# Antibody Fv design against a Chloroflexota ester cyclase

The site on this ester cyclase, from a Chloroflexota bacterium, posed a problem of mixed chemistry. Aromatic and aliphatic side chains, which favor burial, lay among acidic and basic groups, which are costly to bury without a partner. All structures and changes in binding described here came from computation, not experiment.

Target sequence: MSAEENAALVRRYFAECVARLGGPDRDRALALADELLTDDFVMFYNNDTDEEAGHGRTHHKAFLVTHARNFPDDHWTVEALVAEGDTVACRWRIQSKHARTGSSIDVRAADFFRVRDGRLAELRRFLDFKGLDQQKVRPRT

Starting Fv: VH: DVQLKQSGSSLVQPSQSLSVTCTVSGFSMERSDFHWVRQSPGKGLEWLGVIETDGLAYYNAAFISRLSITKDNSKSQVFFKMNSLQARDTAIYYCARSKNYFGVPEAMDYWGQGTSVTVSS VL: DIQVTQTPSSLSASLGGKVTITCKTSQDIGIFLAWYQHKPGKGPRLLIHYTKILQPGIPSRFSGSGSGRDYSFSISNLEPEDIATYYCLQTYSSPTFGGGTKLEIK

Binder residues are marked HC (heavy chain) or LC (light chain), and unmarked residues belong to the target. Numbering is sequential along each chain. Each mutant was made from and compared with the baseline, the best design up to that point.

Mutant 1. HC G103I, LC I31H and LC Y92F were made together. HC Gly103 had grazed Thr66 and Asn70, LC Ile31 had rested on Ala62, and LC Tyr92 had lain against Arg69, hydrogen-bonding to it through the backbone. After these replacements, the binder was predicted to hold the target more loosely than the baseline did. HC Ile103 met Phe71 and made a backbone hydrogen bond to Asn70, but LC His31 found no lasting partner and LC Phe92 kept only the packing. The LC losses may have outweighed the gain, although no replacement was isolated. The starting design remained the baseline.

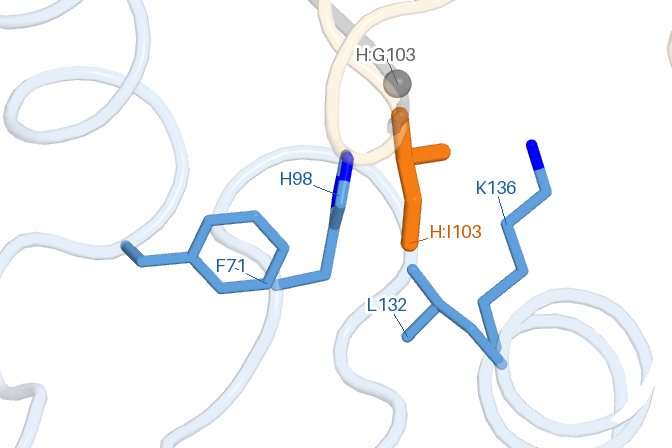
HC G103I near Phe71, His98, Leu132 and Lys136, with the old binder laid onto the new pose (old side chain gray, new orange, target residues blue). The close-ups each come from a single predicted structure, whose polar contacts are dashed; the text goes by what most predictions agree on, which may be fewer bonds.

Mutant 2. LC F32Y added a hydroxyl to a CDR-L1 ring that had touched Ala62 and Val65. Predicted binding went up sharply. The tyrosine packed against Thr66 and hydrogen-bonded to it, probably suiting a helix face that offered both carbon surface and a polar partner. Elsewhere, HC Thr53 gained a hydrogen bond to Asp133, and HC Asp54 lost its salt bridge to Lys136. This mutant became the baseline.

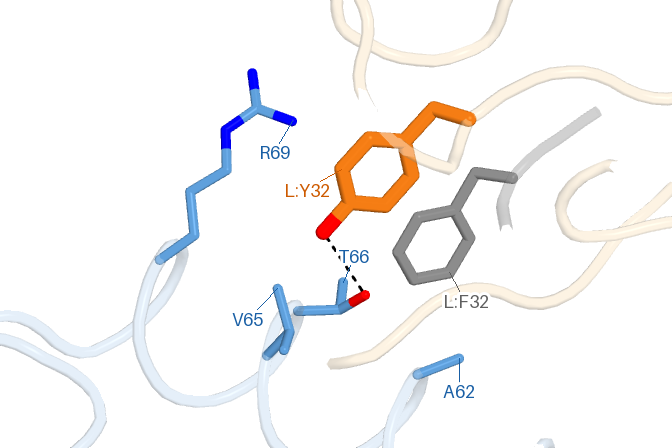
LC F32Y with Ala62, Val65, Thr66 and Arg69.

Mutant 3. HC Y101N removed a CDR-H3 ring that had contacted Tyr45 and Phe63 and hydrogen-bonded to the backbone of Glu52. Compared with the baseline, this binder showed a large loss of predicted affinity. The asparagine bonded to His59, the pose shifted, and HC Phe102 left Trp92. The cost may have come from that rearrangement more than from the missing ring itself. The replacement was not kept.

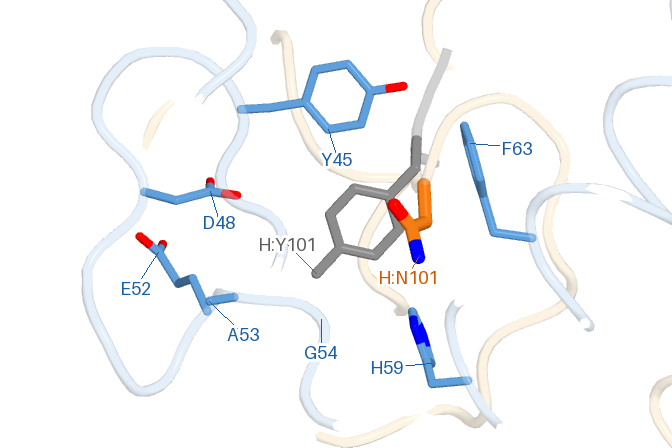
HC Y101N with nearby target residues including Tyr45, Glu52, His59 and Phe63.

Mutant 4. LC S93D put an acid in CDR-L3, where serine had only brushed Arg69. The modelled binder then held on about as tightly as the baseline. Aspartate also did no more than brush Arg69, apparently too peripheral to form a salt bridge. The baseline stood.

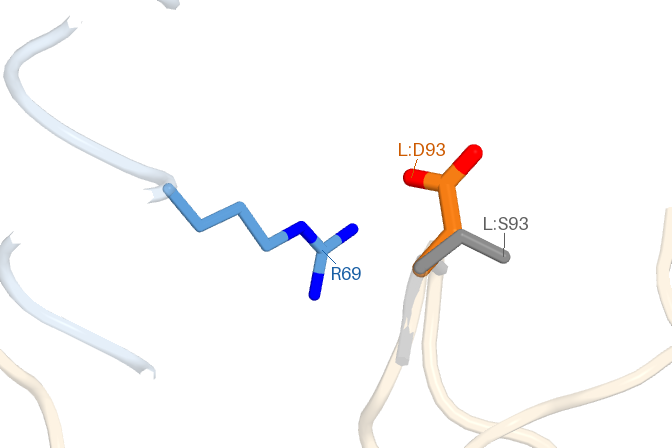
LC S93D beside Arg69.

Mutant 5. HC S98G trimmed a residue at the base of CDR-H3 that had no persistent target contact. Computed binding went up. Glycine made no contact either, so the contacts offered no explanation, though its backbone freedom may have helped the loop settle. This became the baseline.

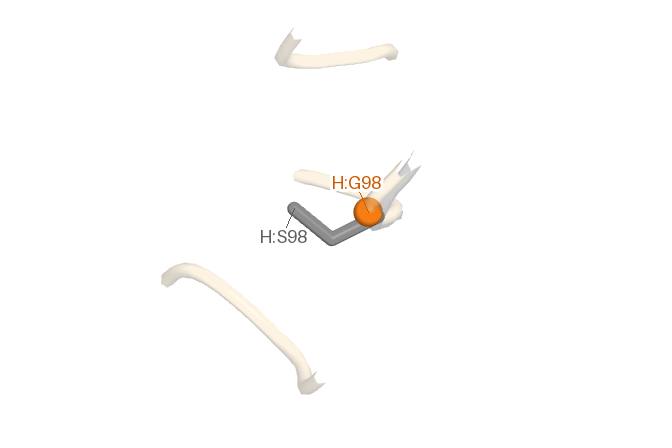
HC S98G, with no target residue close enough to draw.

Mutant 6. HC L56D replaced a CDR-H2 leucine that had leaned on Val137. Relative to the baseline, the mutant showed a loss of predicted affinity. Aspartate scarcely reached Val137, and a new hydrogen bond from HC Tyr58 to Arg100 did not compensate. A short, charged side chain was probably poor cover for valine. Leucine was retained.

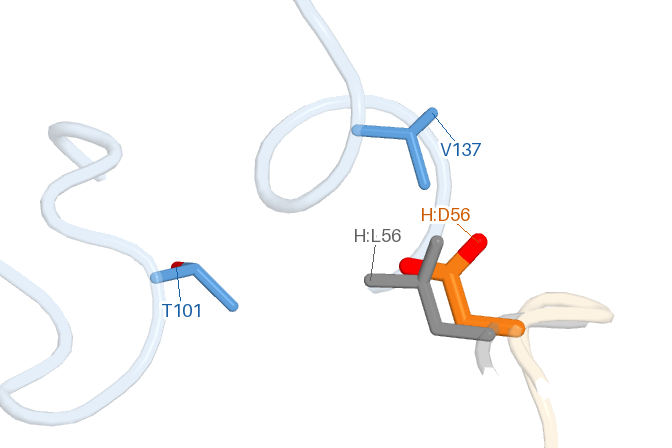
HC L56D with Thr101 and Val137.

Mutant 7. LC S93D was tried on the current baseline, where the serine had no stable contact. With it, the binder was expected to grip about as tightly as before. Aspartate likewise engaged nothing, suggesting a position outside the working interface. The baseline was unchanged.

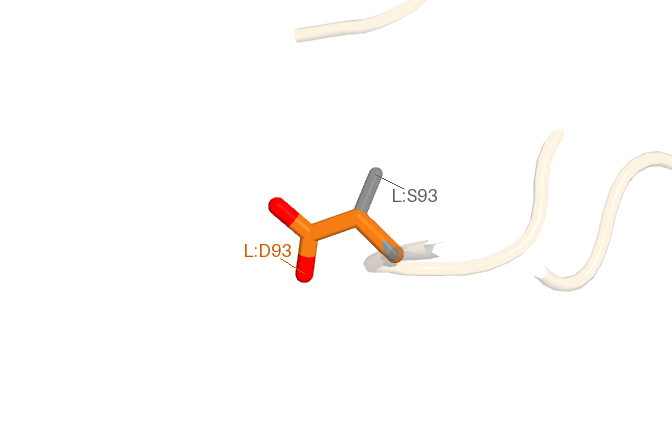
LC S93D, with no target residue within drawing range.

Mutant 8. HC Y101R, LC I31R and LC Y92H were combined. The old residues had contacted, respectively, Tyr45, Phe63 and the Glu52 backbone; Ala62; and Arg69. Predicted binding fell steeply. No reliable pose emerged, so new contacts could not be read. Two bulky cations in place of uncharged packing residues may have been hard to accommodate, but the effects could not be separated. None was kept.

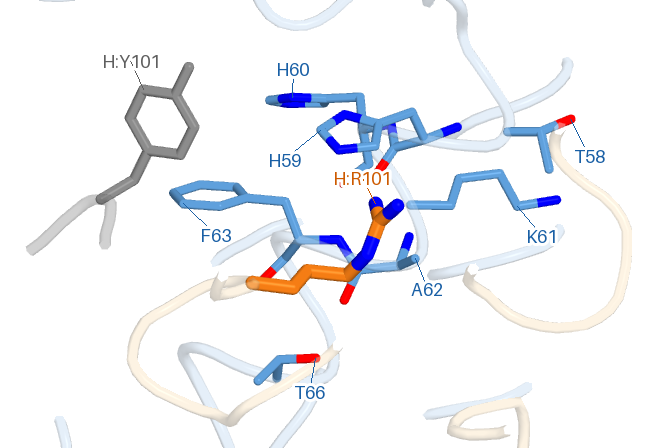
HC Y101R laid onto the earlier design's pose, near residues including His59, Ala62, Phe63 and Thr66.

Mutant 9. HC T53S, HC Y101N and LC S93D were made together. HC Thr53 had hydrogen-bonded to Asp133, HC Tyr101 had engaged Tyr45, Phe63 and the Glu52 backbone, and LC Ser93 had been free of the target. Against the baseline, this binder showed a gain in predicted affinity. HC Ser53 kept the Asp133 bond, HC Asn101 packed on Tyr45, and LC Asp93 stayed unengaged. HC Phe102 gained Phe63 and Trp76, and HC Asp54 recovered its salt bridge to Lys136. The smaller HC residue 101 may have let its neighbor seat better, but mutant 3 showed that this depended on context, and no single replacement could be credited. All three entered the baseline.

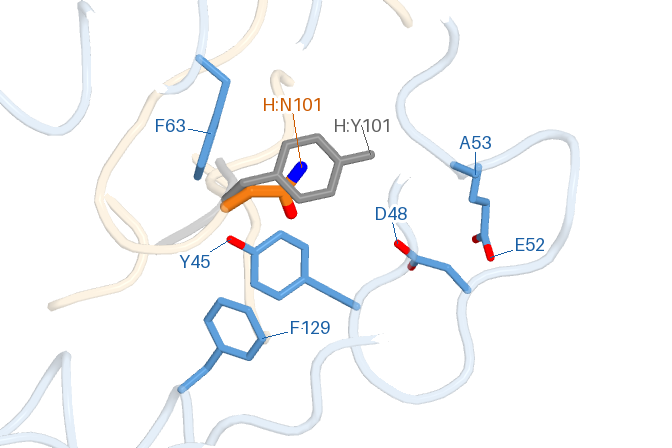
HC Y101N with nearby target residues including Tyr45, Asp48, Phe63 and Phe129.

Mutant 10. HC D54F replaced an acid that had packed against Asp133, Lys136 and Val137 and formed the Lys136 salt bridge. After the replacement, the modelled binder held on more loosely than the baseline. Phenylalanine reached Leu132 and Val137, but HC Ser53 lost Asp133 and HC Phe102 lost Phe63 and Trp76. The ring's bulk probably disturbed these contacts, since losing the salt bridge had not prevented the gain in mutant 2. Aspartate stayed.

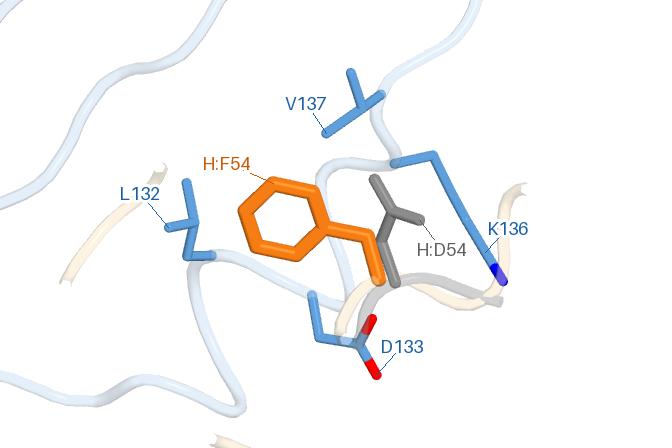
HC D54F with Leu132, Asp133, Lys136 and Val137.

Mutant 11. LC Y92Q exchanged the tyrosine that had packed on Arg69 and bonded to it through the backbone. Predicted binding stayed roughly level. Glutamine hydrogen-bonded to Arg69 while LC Tyr32 picked up packing there, which may have covered for the lost ring. The baseline kept tyrosine.

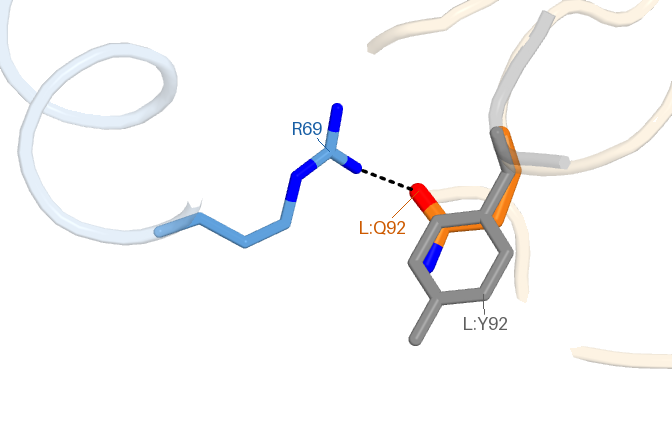
LC Y92Q beside Arg69.

Mutant 12. HC R31S shortened a CDR-H1 arginine that had formed a salt bridge with Asp48 and lain against Phe129. Compared with the baseline, the mutant showed a large loss of computed affinity, and its pose was uncertain. Serine presumably lacked both the charge for Asp48 and the reach for Phe129. Arginine was retained.

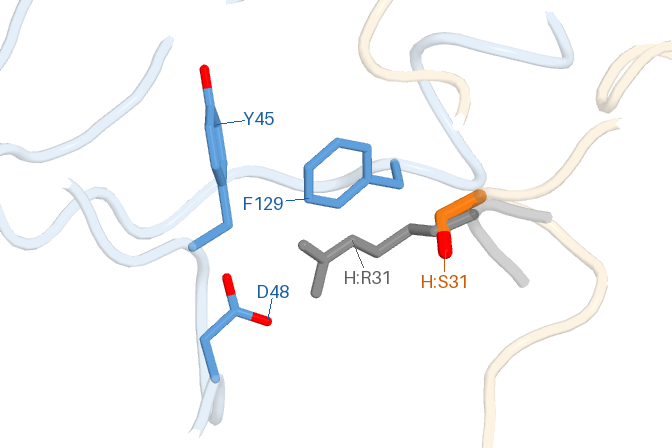
HC R31S laid onto the earlier design's pose, with Tyr45, Asp48 and Phe129.

Mutant 13. HC K99E reversed the charge of a CDR-H3 lysine that had also paired with Asp48. The binder was then predicted to hold on far more loosely than the baseline, and could not be placed with confidence. Glutamate likely turned attraction into repulsion near Asp48 and Glu52. Lysine stayed.

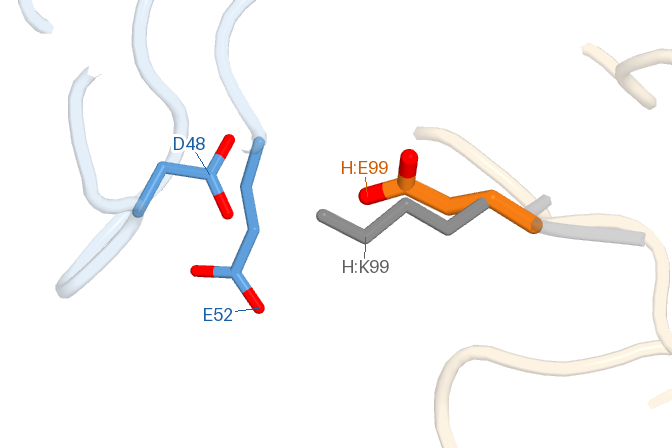
HC K99E laid onto the earlier design's pose, with Asp48 and Glu52.

Mutant 14. HC D54S, HC N101Y and HC G103D were combined. HC Asp54 had contacted Asp133, Val137 and its salt-bridge partner Lys136, HC Asn101 had touched Tyr45, and HC Gly103 had made a backbone hydrogen bond to Asn70. Predicted binding went down. HC Ser54 touched only Asp133, while HC Tyr101 restored its earlier contacts. HC Asp103 kept the Asn70 bond, took over the Lys136 salt bridge, and reached Phe71 and His98. HC Phe102 lost Trp76, so crowding by its larger neighbors was one possible cause, though the contacts did not settle it. The baseline stood.

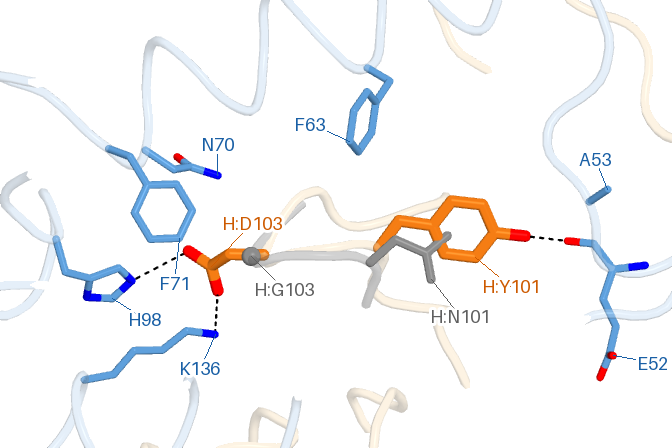
HC G103D and HC N101Y near residues including Glu52, Phe63, Asn70, Phe71, His98 and Lys136.

The best design was mutant 9, carrying HC T53S, S98G and Y101N with LC F32Y and S93D. Its modelled interface was confident, and its predicted binding was far better than the starting design's.

Final Fv: VH: DVQLKQSGSSLVQPSQSLSVTCTVSGFSMERSDFHWVRQSPGKGLEWLGVIESDGLAYYNAAFISRLSITKDNSKSQVFFKMNSLQARDTAIYYCARGKNNFGVPEAMDYWGQGTSVTVSS VL: DIQVTQTPSSLSASLGGKVTITCKTSQDIGIYLAWYQHKPGKGPRLLIHYTKILQPGIPSRFSGSGSGRDYSFSISNLEPEDIATYYCLQTYDSPTFGGGTKLEIK

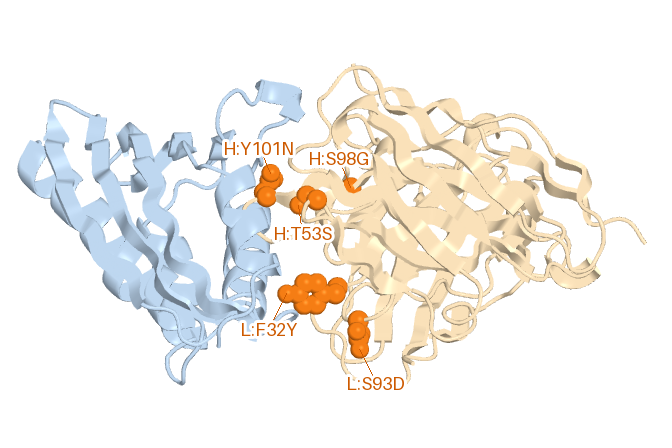
The final complex, with the target pale blue, the binder pale orange and side chains differing from the start as orange spheres.

The predictions favored basic side chains at HC 31 and HC 99 facing Asp48, and tyrosine over phenylalanine at LC 32 against Thr66. HC Phe102, never itself replaced, occupied the hydrophobic center among Tyr45, Phe63, His67, Trp76, Trp92, Leu127 and Leu132. In CDR-H2, the models favored a hydroxyl at HC 53 for Asp133, aspartate at HC 54 by Lys136, and leucine at HC 56 on Val137. Glycine was preferred at HC 98, whereas asparagine at HC 101 was favorable only in company with other replacements. LC 92 accepted glutamine, and LC 93 tolerated aspartate.

The predictions argued against removing or reversing positive charge near Asp48, placing a ring at HC 54, or setting an acid against Val137. Replacements of HC Gly103 and LC Ile31 appeared only in combinations with weaker predicted binding, so the case against them was less certain.